# Antibody edits at the helix and acidic tail of single-stranded DNA-binding protein

The binder covers two neighbouring features of single-stranded DNA-binding protein (SSB): a helix with basic and hydrophobic residues, and a C-terminal tail where a run of aspartates leads into a hydrophobic stretch. In bacteria, this acidic C-terminal region is well known as a docking site for partner proteins. The binder is an antibody Fv, a paired heavy and light chain variable domain. No laboratory measurement enters this account: structures and binding outcomes alike are computational predictions.

Target sequence, SSB: MKTITVAGNIGKDAVTRTTQGGDKVTSWTVAVEERAGQEKRTIWFDCSLWGKRGEALAQYLTKGGRVAVSGDLSTREHEGRTYLTVRADQVTLLGGSQQTGGARASGAPAGGAPSNAPTFDDDIPFAPCVML

Starting binder sequence, heavy then light chain: VH: EVQLVQSGAEVKKPGSSVKVSCKASGYTFTSHNIHWVRQAPGQGLEWIGYIRPSSGTAKYAQKFQGRVTLTSDKSTSTAYMELSSLRSEDTAVYYCARLVSFKTPNSVWGQGTTVTVSS VL: DIQMTQSPSSLSASVGDRVTITCRASEHVLIFLSWYQQKPGKVPKLLIYNADDLGEGVPSRFSGSGSGTDFTLTISSLQPEDVATYYCQHELRLPRTFGQGTRLEIK

Predicted complex (target, then binder):
Amino acid sequence: MKTITVAGNIGKDAVTRTTQGGDKVTSWTVAVEERAGQEKRTIWFDCSLWGKRGEALAQYLTKGGRVAVSGDLSTREHEGRTYLTVRADQVTLLGGSQQTGGARASGAPAGGAPSNAPTFDDDIPFAPCVML
Amino acid sequence: EVQLVQSGAEVKKPGSSVKVSCKASGYTFTSHNIHWVRQAPGQGLEWIGYIRPSSGTAKYAQKFQGRVTLTSDKSTSTAYMELSSLRSEDTAVYYCARLVSFKTPNSVWGQGTTVTVSS
Amino acid sequence: DIQMTQSPSSLSASVGDRVTITCRASEHVLIFLSWYQQKPGKVPKLLIYNADDLGEGVPSRFSGSGSGTDFTLTISSLQPEDVATYYCQHELRLPRTFGQGTRLEIK
Repeated sequence: MKTITVAGNIGKDAVTRTTQGGDKVTSWTVAVEERAGQEKRTIWFDCSLWGKRGEALAQYLTKGGRVAVSGDLSTREHEGRTYLTVRADQVTLLGGSQQTGGARASGAPAGGAPSNAPTFDDDIPFAPCVML
Repeated sequence: EVQLVQSGAEVKKPGSSVKVSCKASGYTFTSHNIHWVRQAPGQGLEWIGYIRPSSGTAKYAQKFQGRVTLTSDKSTSTAYMELSSLRSEDTAVYYCARLVSFKTPNSVWGQGTTVTVSS
Repeated sequence: DIQMTQSPSSLSASVGDRVTITCRASEHVLIFLSWYQQKPGKVPKLLIYNADDLGEGVPSRFSGSGSGTDFTLTISSLQPEDVATYYCQHELRLPRTFGQGTRLEIK
């Protein structure tokens, strides 16, 4: 089992689809910035959240929004490329009234210290101060 | 079996403090938040706050901000609620609970601790 | 803070009756609403989560419905052991406020 928690910016609006078995799956992408030597790079995660909770949140998982996702880390291959996937068991919307587009994403300190990653709150889908 | 076992009843004078313990068993203590809820005699349930044992982060309802301190001890799998500057209207049964969340489609409640504030 | 208002505050019904209790949120809470049952002298017990999902071990006579701001708990055929106070609670964001409760008694 591989469990990961990531926080970052949504790359494109979430989409909900129905599987052949009738289950709902909501999918989106999360961009996470990290320091790689003297450069910064972006790691992308393909996130999914199954069931009615994902469906209910889909309209709020929009491009540029801030989010924390915790779940099972895996990989898939497509056309020779490896993609990082997270089957979410927790999603928390971290946005405020101001930060779309990721300029000051997540309120992370300058310098990219990963120890300041938002603590995931698994009791609520919206962080304090987030309005619908 | 997941259990939350609370400390015994307390009788306190106005202006004093009380500290209620909540010992967890049957699960990984740091994997779930512990919520605190109170119920005054003949009244409904009132959410006080929660503690996240993995980080020690606590959050409080505004009404209790400044008077309640939530803590936990990972080594004993025990959560604590301390309420200060007690008043007669703080007389209630205090519960610790794991409430429903993304991870947990159920709830587990402690047996409750009666706190009586009287002169 | 999101306020949760239950209706009615109390009611009496006969065994076998269909009982309906409502909960109204002051703001949209999507589907993030739960119902709890508290029998006299007992701790609360989860009945419904996600607005309409039945909790573990809960009799099928209990059901939930609604989304957004208006939610309903239904007991399809009231039984004597259903004497309790019922609470709704939202979990959209903090604080996770409860409704004031609905006391249910048998006539």

Binder residues carry the prefix H: or L:, target residues carry none, and numbering is sequential along each chain.

In the starting model, the heavy chain faces the acidic tail. H:R52 forms salt bridges with D121 and D122, and H:N33 hydrogen-bonds to D123. The light chain covers the helix, where L:D52 and L:D53 pair with K52, L:E91 pairs with R53, and L:I31 and L:F32 add nonpolar contact. L:L92 reaches the tail at F126. This design is the first parent sequence; each step edits the parent sequence of that moment.

## Step 1. L:N50→E + L:R93→M

For binding to the target, L:N50→E + L:R93→M is predicted to be beneficial, and both edits carry forward. Position 50 lies in CDR-L2 over the helix. There, N50 contacts K52 and R53 and hydrogen-bonds to R53; E50 forms a salt bridge with R53, and its backbone hydrogen-bonds to K52. In CDR-L3, M93 keeps the contact with F126 that R93 had. L:E91 loses its salt bridge with R53. An acidic side chain probably suits this basic patch, but the two edits are not separated.

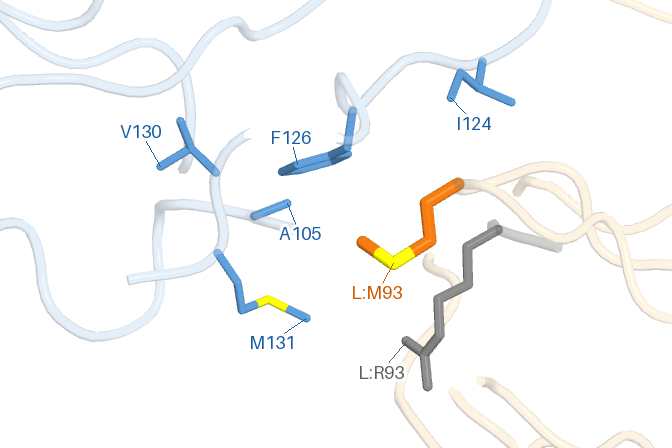
Close-up of L:R93→M, with the old side chain in gray, the new one in orange and target residues A105, I124, F126, V130 and M131 in blue. These views use one predicted model apiece and draw its polar contacts as dashes; some don't hold up in repeat predictions, and the text doesn't count them.

## Step 2. H:R52→Y + H:A58→G + L:L94→A

The outcome of H:R52→Y + H:A58→G + L:L94→A is a complex predicted to be strongly destabilized, so the parent sequence stands. In CDR-H2, R52 forms salt bridges with D121 and D122, while A58 has no steady contact with the target. In CDR-L3, L94 lies against I124. The variant has no reliable predicted placement, so its new contacts cannot be read. Tyrosine lacks the positive charge that arginine offers the aspartates, a likely part of the loss, though the share of each edit is unknown.

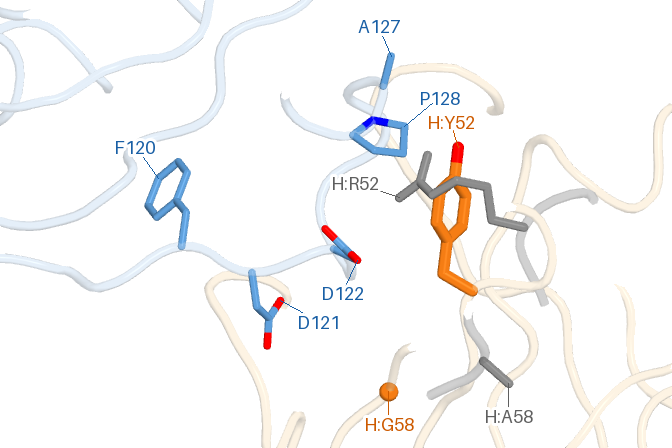
Close-up of H:R52→Y and H:A58→G, with target residues F120, D121, D122, A127 and P128 drawn.

## Step 3. L:L30→I + L:I31→L

L:L30→I + L:I31→L seems to diminish predicted affinity, and neither edit is kept. Both positions sit in CDR-L1 above the helix. I30 retains the contacts of L30 with A56, Y60 and F126, whereas L31 keeps K52 and A56 but loses R53. Further away, H:F102 gives up L49, L57 and a backbone hydrogen bond to R53, while H:K103 gains a salt bridge with D122. Both exchanges preserve size and nonpolar character, so the cause may lie in side-chain shape; the contacts do not settle it.

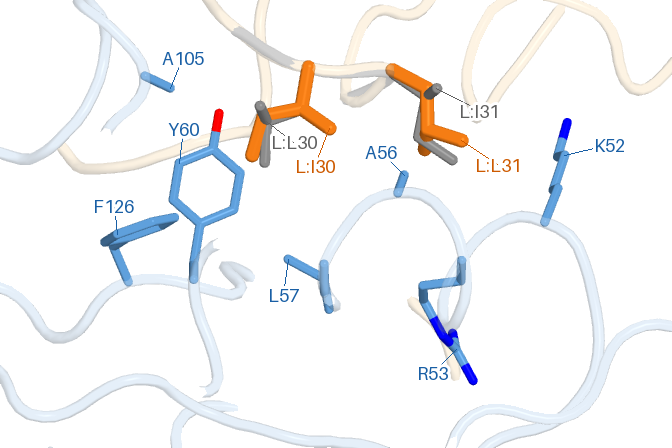
Close-up of L:L30→I and L:I31→L, the old binder laid onto the new pose, with target residues K52, R53, A56, L57, Y60, A105 and F126 drawn.

## Step 4. H:S101→V + L:E27→R

It is H:S101→V + L:E27→R that is being evaluated, and the resulting binder is predicted to be a far looser binder of the target than the parent sequence, which remains in place. S101, in CDR-H3, sits against D123; E27, in CDR-L1, makes no steady contact with the target. The variant cannot be placed with confidence. Valine offers the acidic D123 no polar group, which may contribute, but the pairing leaves the cause open.

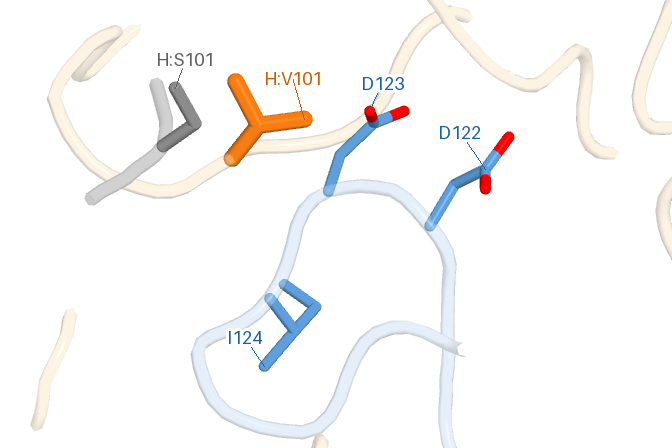
Close-up of H:S101→V, with target residues D122, D123 and I124 drawn.

## Step 5. H:N33→L + H:Y50→H + H:S101→K

Seemingly, the H:N33→L + H:Y50→H + H:S101→K variant's predicted affinity for the target is higher than that of the parent sequence, and all three edits carry forward. In CDR-H1, N33 hydrogen-bonds to D122 and D123; L33 gives up those bonds but still lies against both residues. In CDR-H2, Y50 hydrogen-bonds to D121, whereas H50 does so to D122. In CDR-H3, K101 stays against D123, as S101 did.

The binder also shifts on the target. H:R52 now hydrogen-bonds to the backbone of D121 and exchanges its salt bridge with D122 for one with D123, and H:K59 gains a hydrogen bond to T119. H:F102 loses L49 and its backbone bond to R53. The gain may come from this resettling over the tail; no single edit can claim it.

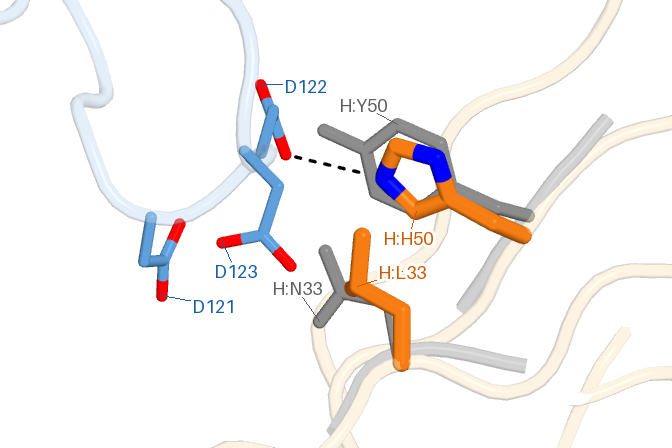
Close-up of H:N33→L and H:Y50→H, with target residues D121, D122 and D123 drawn.

## Step 6. H:L33→N + L:E50→N

For binding to the target, H:L33→N + L:E50→N is predicted to be strongly detrimental, and the parent sequence is unchanged. Both edits restore residues of the starting design. L33 lies against D122 and D123, while E50 forms the salt bridge with R53 and a backbone hydrogen bond to K52. No dependable pose emerges for the variant. Asparagine at L:50 cannot supply the negative charge that faces R53, a plausible cause, but the effect of H:N33 is not isolated.

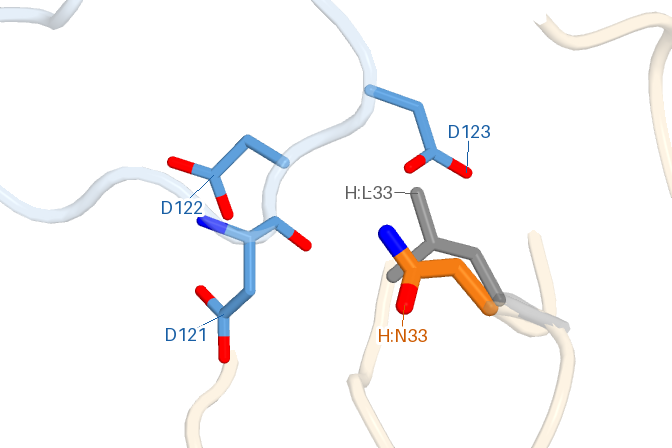
Close-up of H:L33→N, the variant laid onto the earlier design's pose, with target residues D121, D122 and D123 drawn.

## Step 7. H:L33→H + L:D52→E

The outcome of H:L33→H + L:D52→E is again a complex predicted to be strongly destabilized, and neither edit is adopted. L33 provides nonpolar contact with D122 and D123; L:D52, in CDR-L2, forms a salt bridge with the target's K52. Glutamate keeps the negative charge but is longer, so charge alone may not be enough at L:52. With the variant's placement uncertain and histidine introduced at the same time, that remains a tentative reading.

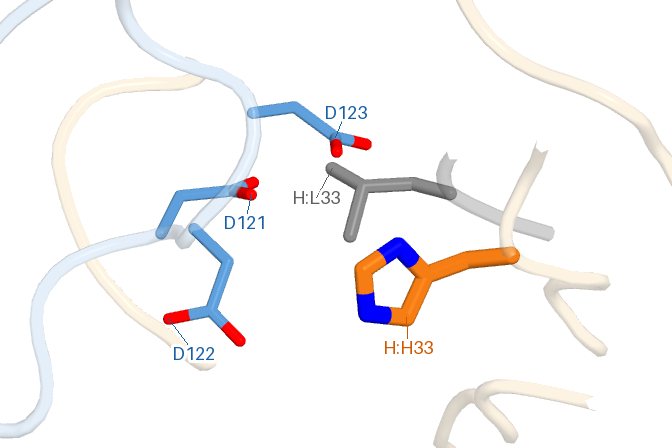
Close-up of H:L33→H, with target residues D121, D122 and D123 drawn.

## Step 8. H:R52→G + L:M93→F

H:R52→G + L:M93→F seems to diminish predicted affinity by a large margin, leaving the parent sequence as it was. R52 lies against D121, hydrogen-bonds to its backbone and forms a salt bridge with D123. Glycine has no side chain to do any of this, a likely source of loss. M93 contacts F126 and L132; phenylalanine is also nonpolar but bulkier and aromatic. Its own effect cannot be judged here, as the variant lacks a trustworthy pose.

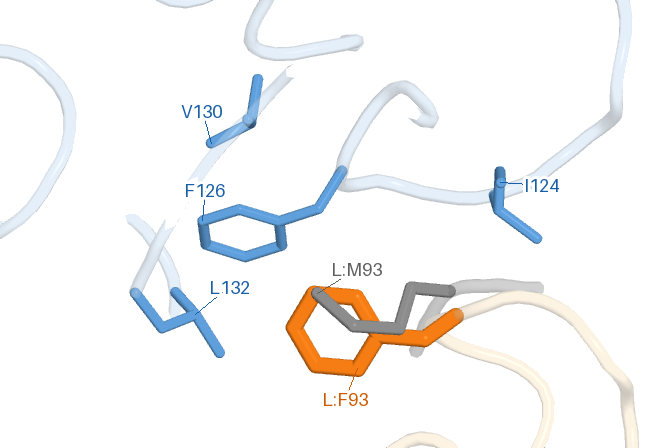
Close-up of L:M93→F, the variant laid onto the earlier design's pose, with target residues I124, F126, V130 and L132 drawn.

## Step 9. H:K101→S + H:K103→R + L:M93→K

It is H:K101→S + H:K103→R + L:M93→K that is being evaluated, and the resulting binder is predicted to be a far looser binder of the target than the parent sequence, which is retained. S101 trades contact with D123 for a hydrogen bond to D122. K103 has a salt bridge with D89; R103 leaves it for D122 and D123, hydrogen-bonding to the backbone of D123. K93 has only slight contact with T119, where M93 met F126 and L132.

The pose shifts, and H:K59, L:I31 and L:R96 lose their contacts with T119, R53 and the backbone of D122. A charged lysine probably suits the hydrophobic F126 and L132 poorly, but three edits share this result.

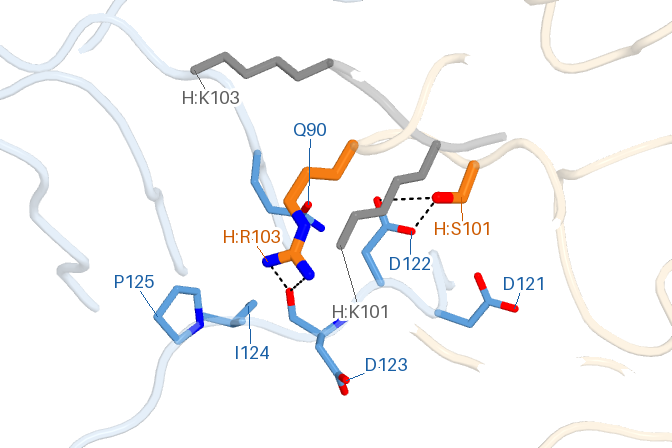
Close-up of H:K103→R and H:K101→S, the old binder laid onto the new pose, with target residues Q90, D121, D122, D123, I124 and P125 drawn.

## Step 10. H:H50→Y + L:E50→N + L:M93→R

Seemingly, the H:H50→Y + L:E50→N + L:M93→R variant's predicted affinity is much lower than that of the parent sequence, and none of the edits is kept. All three restore starting residues. H50 hydrogen-bonds to D122, E50 holds R53 by a salt bridge, and M93 touches F126 and L132. The variant has no well-defined pose. Losing the negative charge opposite R53 is one likely contributor, inseparable here from the other two changes.

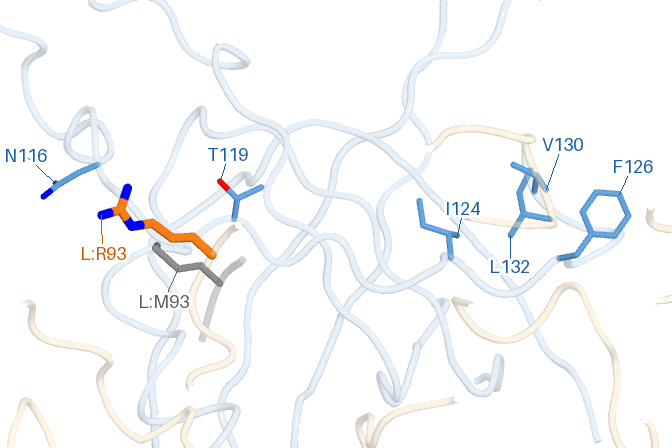
Close-up of L:M93→R, with target residues N116, T119, I124, F126, V130 and L132 drawn.

## Step 11. L:F32→L + L:D52→S

For binding to the target, L:F32→L + L:D52→S is predicted to be strongly detrimental, and the parent sequence continues. F32, in CDR-L1, touches R53, L57 and P125, bridging helix and tail. L:D52 forms its salt bridge with the target's K52. Leucine is smaller and not aromatic, and serine carries no charge, so both contacts may weaken. The model cannot place the variant securely enough to show which matters more.

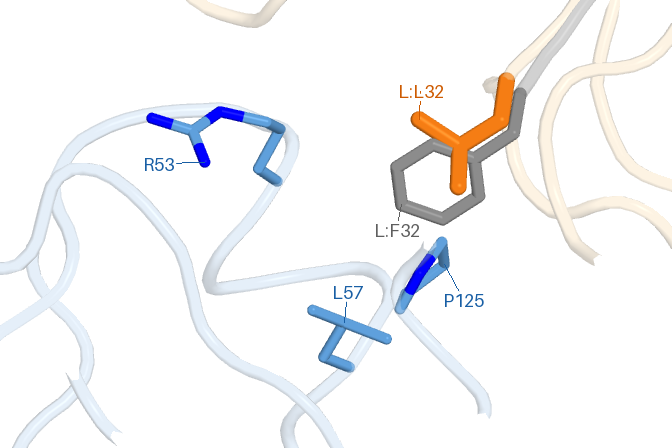
Close-up of L:F32→L, the variant laid onto the earlier design's pose, with target residues R53, L57 and P125 drawn.

## Step 12. H:R52→K + H:F102→A

The outcome of H:R52→K + H:F102→A is a complex predicted to be destabilized, and neither edit carries forward. H:K52 remains against D121 and forms a salt bridge with it, but loses the hydrogen bond to that residue's backbone and the salt bridge with D123. In CDR-H3, F102 rests against R53 and D89, while the much smaller A102 has only marginal contact with them. H:K103 gains a salt bridge with D72. The lost contact area at H:102 probably costs affinity, alongside the changed contacts at H:52.

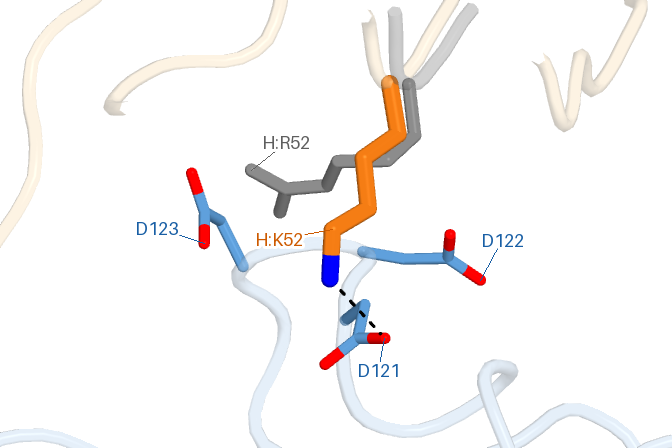
Close-up of H:R52→K, with target residues D121, D122 and D123 drawn.

## Step 13. H:S55→Y + H:K101→S

H:S55→Y + H:K101→S seems to leave predicted affinity about intact, and the parent sequence is kept. In CDR-H2, S55 has little contact with D121, whereas Y55 lies against N116. S101 still touches D123, as K101 did. H:F102 gains Q90 and D123 but loses R53; H:K59 loses its bond to T119, and H:K103 loses packing against D89. Gains and losses may offset each other. The lysine charge at H:101 therefore looks dispensable here, unless Y55 compensates.

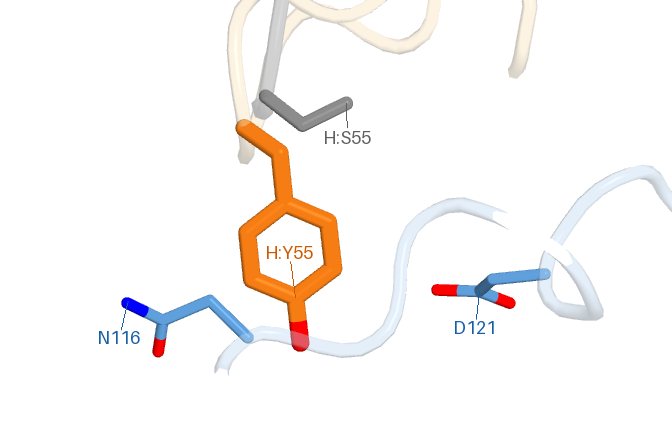
Close-up of H:S55→Y, with target residues N116 and D121 drawn.

## Step 14. L:D52→W + L:L92→S

It is L:D52→W + L:L92→S that is being evaluated, and the resulting binder is predicted to be a far looser binder of the target than the parent sequence, which stays. L:D52 pairs with the target's K52, and tryptophan has no charge to replace that salt bridge. L92, in CDR-L3, contacts F126 and shares a backbone-to-backbone hydrogen bond with it; serine is smaller and polar, so it probably gives F126 less nonpolar contact. No confident placement exists to divide the loss between them.

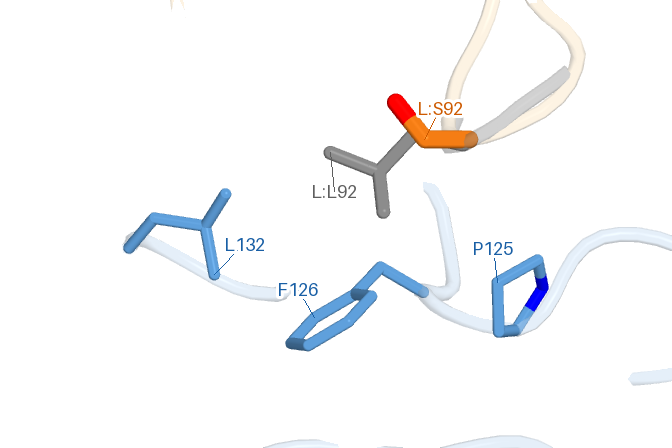
Close-up of L:L92→S, the variant laid onto the earlier design's pose, with target residues P125, F126 and L132 drawn.

## Step 15. H:L33→R + L:F32→Q

Seemingly, the H:L33→R + L:F32→Q variant's predicted affinity is much lower than that of the parent sequence, and both edits are dropped. L33 lies against D122 and D123, where arginine's positive charge might be expected to help; the contacts do not explain why it does not. F32 touches R53, L57 and P125, and glutamine replaces its aromatic ring with a polar chain, a plausible part of the loss. The variant's pose is too uncertain to say more.

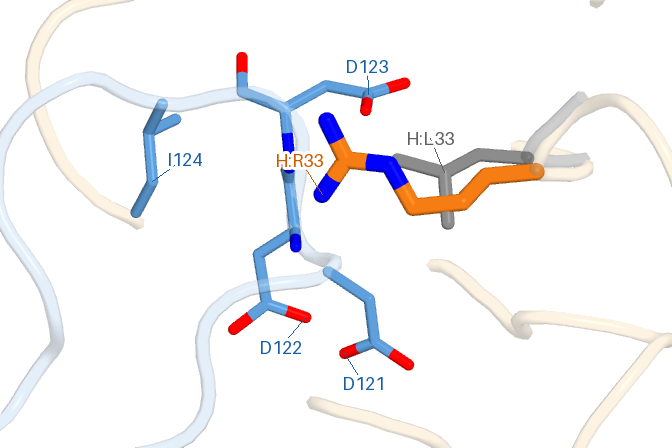
Close-up of H:L33→R, the variant laid onto the earlier design's pose, with target residues D121, D122, D123 and I124 drawn.

## The best design

The overall best is the design from step 5, which carries H:N33→L, H:Y50→H, H:S101→K, L:N50→E and L:R93→M. It is predicted to bind far better than the starting design, with moderate confidence in its interface. Whether it binds in reality is unknown.

Final binder sequence, heavy then light chain: VH: EVQLVQSGAEVKKPGSSVKVSCKASGYTFTSHLIHWVRQAPGQGLEWIGHIRPSSGTAKYAQKFQGRVTLTSDKSTSTAYMELSSLRSEDTAVYYCARLVKFKTPNSVWGQGTTVTVSS VL: DIQMTQSPSSLSASVGDRVTITCRASEHVLIFLSWYQQKPGKVPKLLIYEADDLGEGVPSRFSGSGSGTDFTLTISSLQPEDVATYYCQHELMLPRTFGQGTRLEIK

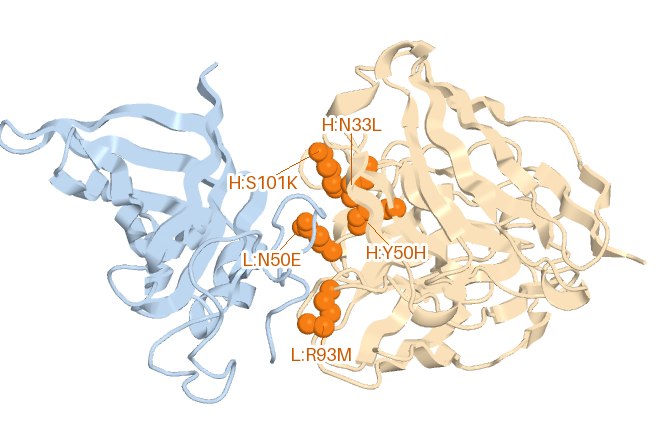
The whole final complex, with the target in pale blue, the binder in pale orange and the side chains that differ from the start as orange spheres.

## What this target wants from a binder

The predictions favor a binder that matches charge at both ends of the site and keeps nonpolar contact between them. Over the helix, they favor acids: glutamate at L:50 facing R53, and aspartate at L:52 facing K52. Every variant with asparagine restored at L:50, or with glutamate, serine or tryptophan at L:52, fares far worse, though always alongside other edits.

Over the acidic tail, they favor arginine at H:52. Tyrosine and glycine appear in much weaker variants, and lysine in a less severely weakened one, again never alone. Positive charge is not a universal remedy, however. At H:33, leucine is preferred, and the combinations bringing asparagine, histidine or arginine there all fall far behind. At H:101, lysine and serine may be interchangeable, while valine is doubtful.

For nonpolar contact, the predictions favor phenylalanine at L:32 and H:102, leucine at L:92, and methionine at L:93 near F126 and L132. They advise against shrinking these side chains or making them polar, and against swapping the leucine and isoleucine at L:30 and L:31. Since every step combines edits, these preferences are best tested one substitution at a time.